# Substitutions in a minibinder against a phage minor tail protein

The target was a minor tail protein from Caudoviricetes: MSITFQPGQQVEVYSGDNVLHPETLKPFWYRMVVTAGPFELNTGHEGYLVLGPGKPGPSFDQYCKAANGMRPVADVDPELAARYDAFRKWVGE

The starting design was a minibinder of 86 residues: MKIKRVIDATIDVDGVIIEERIVDEFEVKTKKDMKKVWKEVDSIVRSLPKNVTVPSEITISLYDDEGEKTVTVHVELVKDGDDGNN

Backbone model:
Amino acid sequence: MSITFQPGQQVEVYSGDNVLHPETLKPFWYRMVVTAGPFELNTGHEGYLVLGPGKPGPSFDQYCKAANGMRPVADVDPELAARYDAFRKWVGE
Amino acid sequence: MKIKRVIDATIDVDGVIIEERIVDEFEVKTKKDMKKVWKEVDSIVRSLPKNVTVPSEITISLYDDEGEKTVTVHVELVKDGDDGNN
């Protein structure tokens, strides 16, 4: 059984042991929006490209993350939704 | 508009860091041209090697005519098997 995500769907992504929250010094979950996927990763897991909320600015930084470190969310962050829409317009979708 | 694409790969093979950099330029006049550039990023991500050592990564960056970074894709590559979190 696999959970799949769709482009435009907001998720939380686990930071993992290599990225720690600067105040708690612990791994954390953070909000992203899926822009592409699924892809087959080098471990055989499904992966997705995800875009984060960011500070104002021109760039759309994205990460390829494995689905086993991602989880669905029930709410929608309107700022992140607007950022996804801006990305879609930039790439011609 | 001209889009500059920079692909930076940092590959860790048993503690040896190998760095590669590929730079391309594309002319983008329409939304269809931009979508094609984006779909090529998608293809690159799908074709990445399956057997490189963590923390190997590949960064694909797109820059506009003014040199502003517009899209960056960070891909962390993980070897098949134990990576410390399972």

The site on the target included a strand running from Phe60 through Cys64, a helix carrying Phe87, Trp90 and Val91, and a patch around Phe39 and Leu49. The binder paired its fourth strand with that target strand and laid its helix across the other two regions.

All structures and effects here came from comparing computed predictions, and none was measured. Each mutant was made from, and judged against, the best binder so far, which we will call the parent sequence.

## 1. Positions 73, 77 and 80

The first mutant had leucine in place of Val73, alanine in place of Leu77 and leucine in place of Asp80. It scored below the parent sequence. Binder Val73 had rested against target Leu49, while the other two residues only grazed target Asn42 and Thr43. The mutant could not be placed reliably on the target, so contacts could not show which substitution mattered.

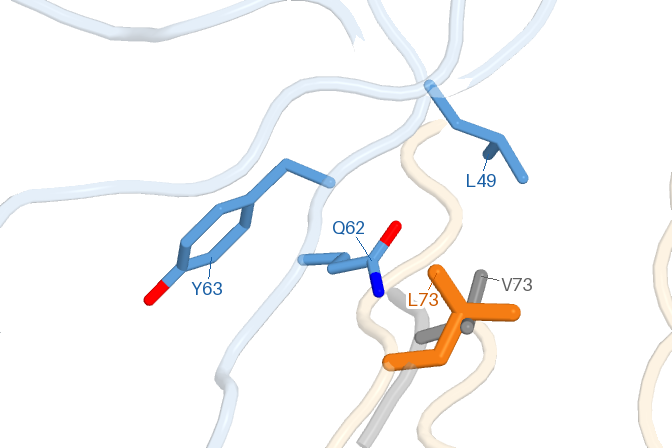
Leucine in place of binder Val73, with the old side chain gray, the new one orange, and target Leu49, Gln62 and Tyr63 blue. These views use one predicted model apiece and draw its polar contacts as dashes; the discussion ignores those that don't recur across predictions.

## 2. Positions 35, 69 and 74

With isoleucine in place of Lys35, glutamate in place of Lys69 and phenylalanine in place of His74, predicted binding was weaker. Binder Lys35 and His74 had made backbone hydrogen bonds to the target's helix and strand, respectively, and Lys69 had brushed target Asp61. A glutamate might have repelled that aspartate, but the mutant's position was too uncertain to tell.

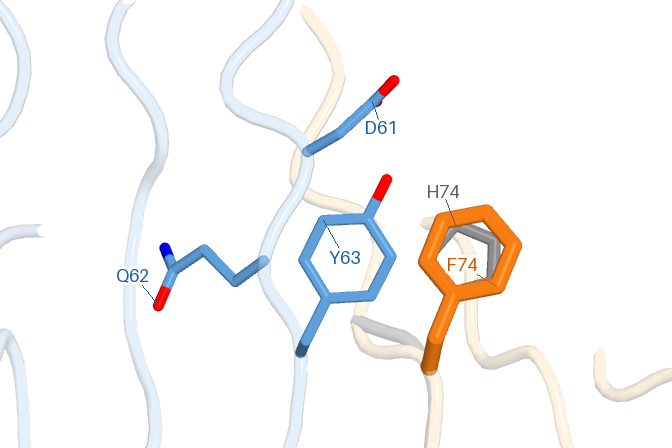
Phenylalanine in place of binder His74, beside target Asp61, Gln62 and Tyr63.

## 3. Position 70

Arginine in place of Thr70, on the fourth strand, came out far ahead and gave us a new parent sequence. Like threonine, it made a backbone hydrogen bond with target Phe60 and lay against Trp90. The new contacts appeared elsewhere: binder Ile3 met target Trp90, binder Val71 met target Phe87, and binder Val73 met target Gln62. The longer, more flexible side chain may have let the whole sheet settle closer.

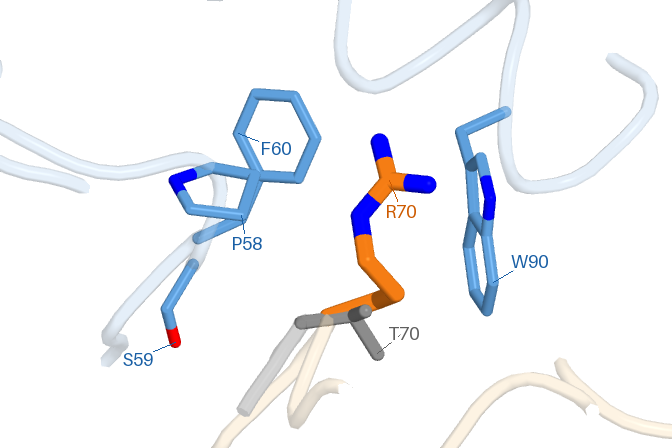
Arginine in place of binder Thr70, with target Pro58, Ser59, Phe60 and Trp90.

## 4. Positions 34, 70 and 77

Next came valine in place of Met34, leucine in place of Arg70 and glutamine in place of Leu77. The modelled interaction got much weaker, and no dependable arrangement emerged. Binder Met34 and Arg70 had both touched target Trp90, and binder Leu77 had touched target Asn42. Shortening two side chains around the tryptophan may have loosened the packing, though no substitution was isolated.

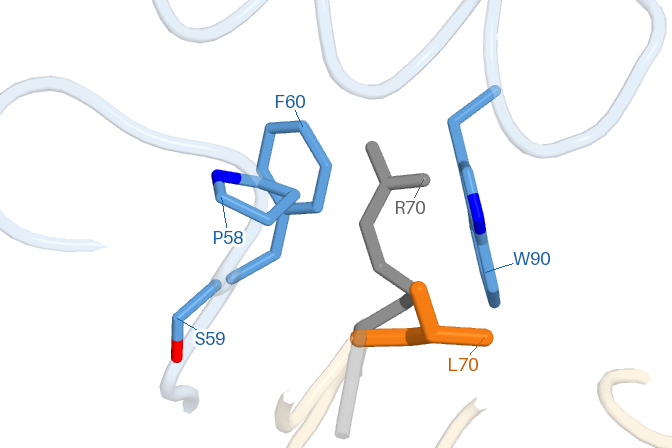
Leucine in place of binder Arg70, with target Pro58, Ser59, Phe60 and Trp90.

## 5. Position 50

Arginine in place of Lys50, in the binder's helix, scored about level with the parent sequence and was not kept. Both side chains lay against target Glu40 and Asn42. Arginine added a salt bridge to the former and a backbone hydrogen bond to the latter, but competition from water may have left these bonds worth little.

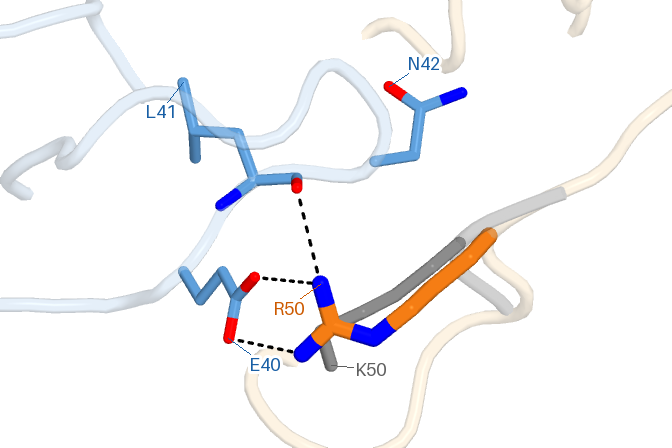
Arginine in place of binder Lys50, near target Glu40, Leu41 and Asn42.

## 6. Position 82

Glycine in place of Asp82 left predicted binding essentially unchanged, and the parent sequence stood. Neither residue, in the loop at the binder's end, held a lasting contact with the target.

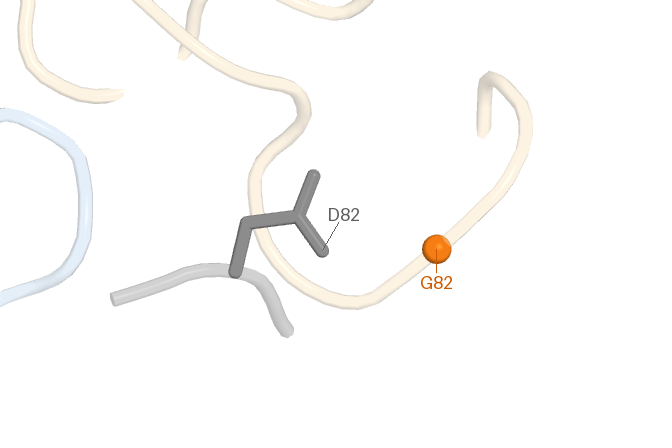
Glycine in place of binder Asp82, with the old binder laid onto the new pose and no target residue close enough to draw.

## 7. Positions 72 and 78

A mutant with serine in place of Thr72 and asparagine in place of Val78 scored above the parent sequence, and both substitutions were carried forward. Serine kept the backbone hydrogen bonds with target Phe60 and Gln62 and the hydrogen bond to Asp61, giving up only threonine's packing against that aspartate. Asparagine kept valine's backbone bond to target Asn42. These contacts did not explain the gain, and neither substitution could be credited alone.

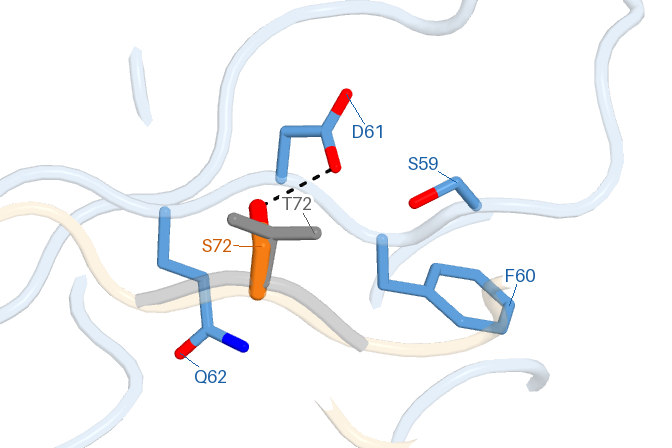
Serine in place of binder Thr72, alongside target Ser59, Phe60, Asp61 and Gln62.

## 8. Position 38

Methionine in place of Trp38 made the modelled interaction weaker. From the binder's helix, tryptophan had reached target Phe87 and Val91, whereas methionine reached only Val91. Binder Lys35 also lost its hold on target Val91 and Glu93, and binder Leu62 left target Trp90. New polar contacts, including a salt bridge from binder Lys69 to target Asp61, did not compensate. The broad indole ring probably helped seat the two helices together.

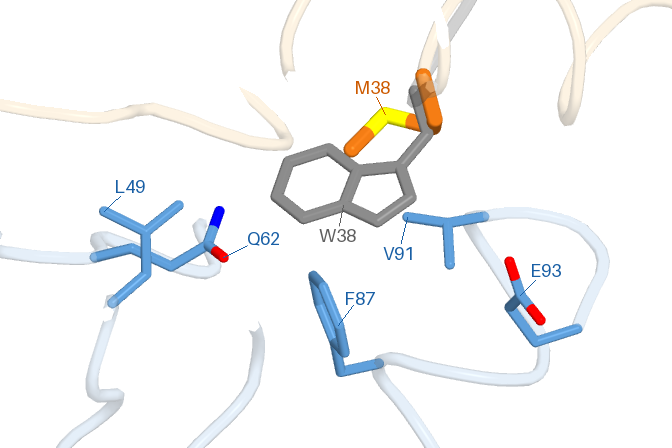
Methionine in place of binder Trp38, among target Leu49, Gln62, Phe87, Val91 and Glu93.

## 9. Positions 62, 71 and 82

Proline in place of Leu62, asparagine in place of Val71 and asparagine in place of Asp82 together came out far behind, with no trustworthy placement on the target. Binder Leu62 had touched target Trp90, binder Val71 had nestled among target Phe60, Phe87 and Trp90, and Asp82 had no steady partner. Proline could have disrupted the binder's third strand, and a polar amide would probably suit that aromatic cluster poorly.

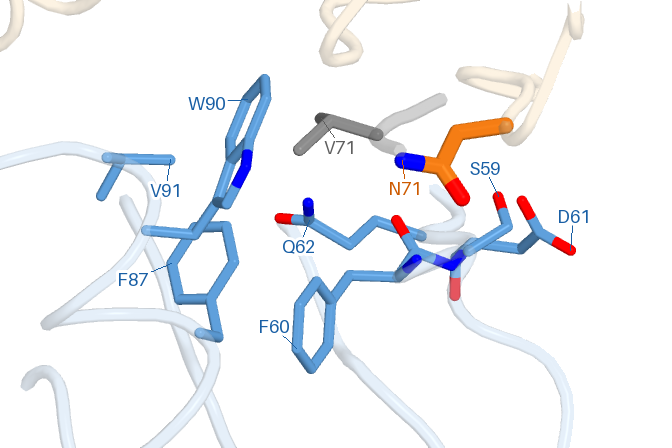
Asparagine in place of binder Val71, with the mutant laid onto the earlier pose beside target Ser59, Phe60, Asp61, Gln62, Phe87, Trp90 and Val91.

## 10. Position 72

With histidine in place of Ser72, predicted binding was weaker. The backbone pairing with target Phe60 and Gln62 survived, but the ring leaned on target Asp61 where serine had hydrogen-bonded to it. Next door, binder Val71 lost contact with target Phe60. A small hydroxyl side chain seemed the better fit here.

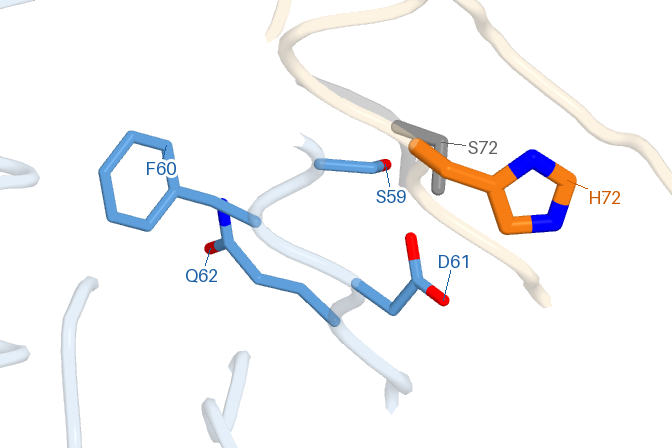
Histidine in place of binder Ser72, alongside target Ser59, Phe60, Asp61 and Gln62.

## 11. Positions 14, 32 and 75

This mutant carried asparagine in place of Asp14, glutamate in place of Lys32 and leucine in place of Val75. It roughly tied with the parent sequence and was set aside. Positions 14 and 32 had no stable target contact before or after, and leucine simply took over valine's contact with target Cys64.

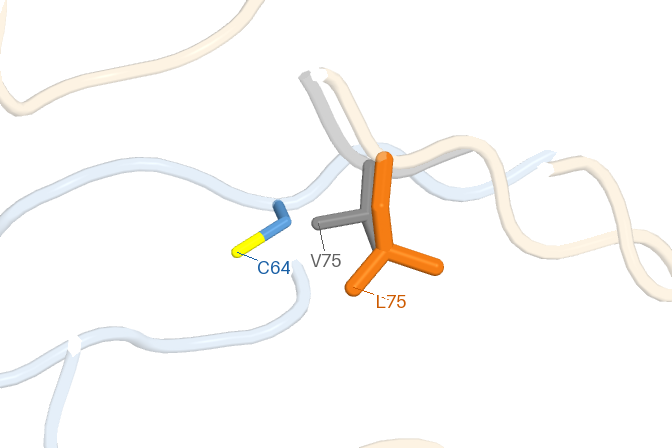
Leucine in place of binder Val75, next to target Cys64.

## 12. Positions 45 and 72

Phenylalanine in place of Val45, combined with isoleucine in place of Ser72, scored far below the parent sequence. Phenylalanine kept valine's contact with target Phe39 and added Leu49. Isoleucine pressed against target Asp61 but lost both the hydrogen bond to it and the backbone bond with Phe60, and binder Val71 again parted from target Phe60. Frayed strand pairing was a plausible cause, although crowding by the phenylalanine could have contributed.

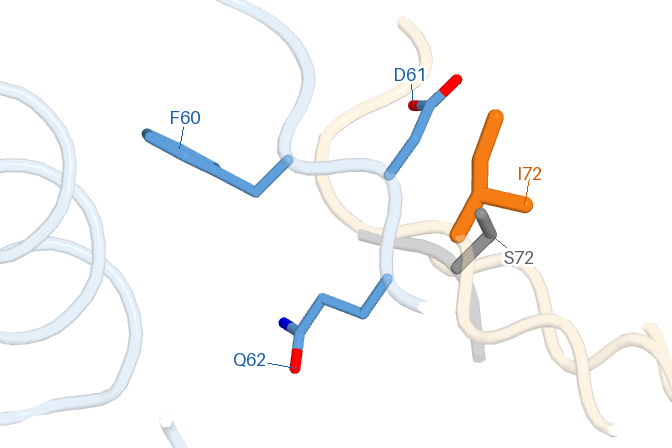
Isoleucine in place of binder Ser72, with target Phe60, Asp61 and Gln62.

## 13. Position 81

Serine in place of Gly81 made no appreciable difference to the prediction and was dropped. As at position 82, neither the old nor the new loop residue engaged the target consistently.

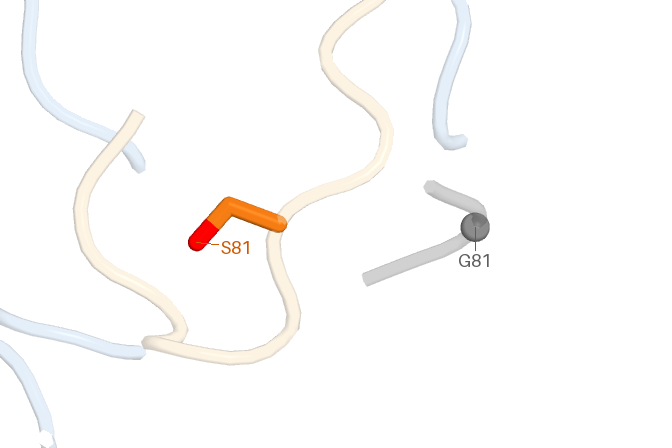
Serine in place of binder Gly81, with the old binder laid onto the new pose and no target residue near enough to show.

## 14. Positions 9, 38 and 74

With serine in place of Ala9, lysine in place of Trp38 and tyrosine in place of His74, the modelled interaction got much weaker. Lysine formed a salt bridge with target Glu93 instead of covering Phe87 and Val91. Tyrosine lost histidine's backbone bonds with target Gln62 and Cys64 and its contact with Tyr63, while position 9 stayed out of the interface.

The binder shifted, bringing its Ile58 and Thr59 to the target strand. Putting a charge in the tryptophan's hydrophobic seat was a likely contributor, but it was not tested alone.

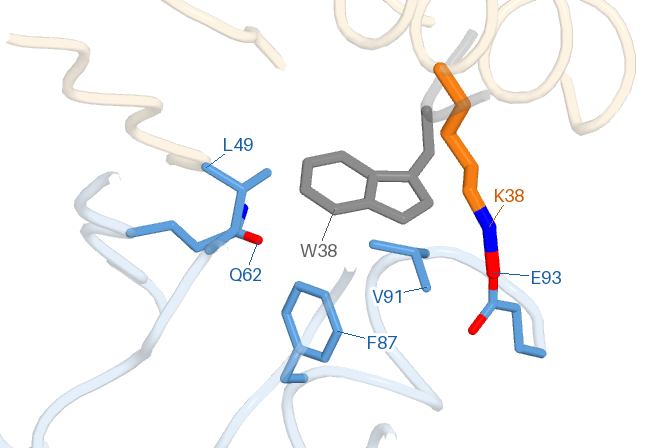
Lysine in place of binder Trp38, with target Leu49, Gln62, Phe87, Val91 and Glu93.

## 15. Position 45

Isoleucine in place of Val45 came out about even, so valine stayed. The larger side chain held on to target Phe39 and also reached Leu49, but that extra contact from the helix apparently added little.

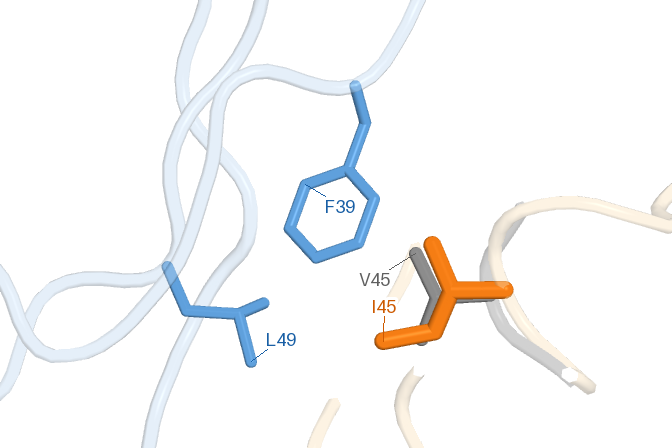
Isoleucine in place of binder Val45, facing target Phe39 and Leu49.

## 16. Position 70

Predicted binding held steady with methionine in place of Arg70, and the parent sequence was retained. Both residues lay against target Pro58 and Trp90 and made the backbone bond with Phe60. This suggested that arginine's advantage over threonine owed more to its long, flexible chain than to its charge.

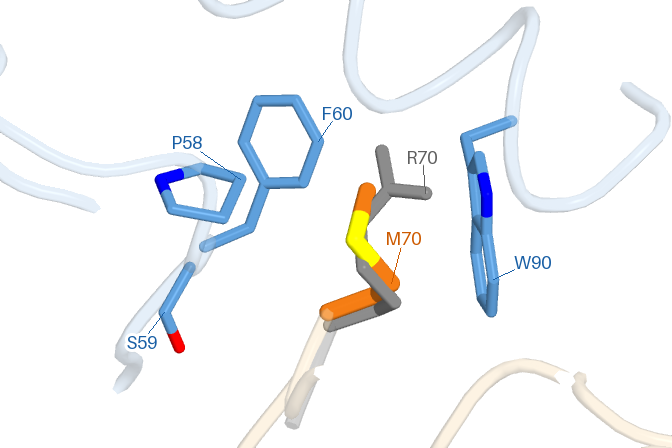
Methionine in place of binder Arg70, with target Pro58, Ser59, Phe60 and Trp90.

## 17. Position 42

Proline in place of Asp42 scored about the same as the parent sequence and was not adopted. Aspartate had touched target Phe39, and proline exchanged that contact for target Ala36 and Leu49. Its nonpolar ring may have suited the patch while straining the binder's helix, or the exchange may simply have been an even one.

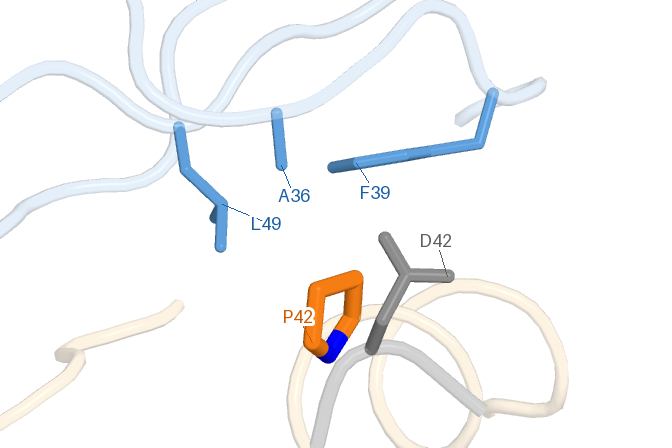
Proline in place of binder Asp42, near target Ala36, Phe39 and Leu49.

## 18. Positions 42, 74 and 75

Phenylalanine in place of Asp42, phenylalanine in place of His74 and leucine in place of Val75 came out ahead in the prediction, and all were kept. Binder Phe42 spanned target Ala36, Phe39 and Leu49, where aspartate had met only Phe39. Binder Pro49 also gained contact with target Phe39, while binder Arg46 lost a hydrogen bond to the backbone of target Pro38.

On the strand, binder Phe74 preserved the backbone bonds with target Gln62 and Cys64 and the contact with Tyr63, and binder Leu75 still touched target Cys64. Fuller coverage of the hydrophobic patch was a reasonable explanation, though none of these substitutions was tried alone.

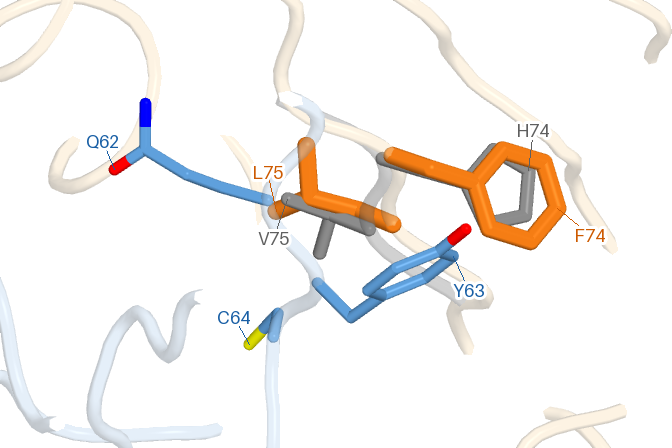
Phenylalanine in place of binder His74 and leucine in place of binder Val75, with target Gln62, Tyr63 and Cys64.

## What the predictions favored

The best design overall scored far above the start and carried Phe42, Arg70, Ser72, Phe74, Leu75 and Asn78: MKIKRVIDATIDVDGVIIEERIVDEFEVKTKKDMKKVWKEVFSIVRSLPKNVTVPSEITISLYDDEGEKRVSVFLELNKDGDDGNN

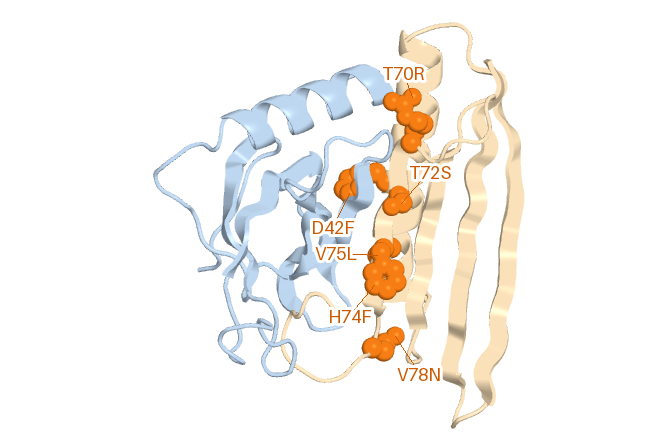
The whole final complex, with the target pale blue, the binder pale orange and the side chains that differ from the start as orange spheres.

The predictions favored a binder strand paired with target Phe60, Gln62 and Cys64 through the backbone of positions 70, 72 and 74. Position 70 did best with a long, flexible side chain, arginine or methionine, against target Trp90. Position 72 suited a small hydroxyl residue able to bond with target Asp61.

On either side of that strand, they favored hydrophobic cover. Binder Met34, Trp38, Leu62 and Val71 met the target's helix, with the clearest evidence for a large aromatic at position 38. Binder Phe42 and Val45 covered the patch around target Phe39, although Phe42 was supported only in combination with Phe74 and Leu75.

The predictions argued against shrinking Trp38 and against bulk at position 72. Less certainly, because other substitutions came along, they argued against a charge at 38, proline at 62 or a polar residue at 71. An added salt bridge at position 50 and substitutions at loop positions 81 and 82 brought no predicted benefit.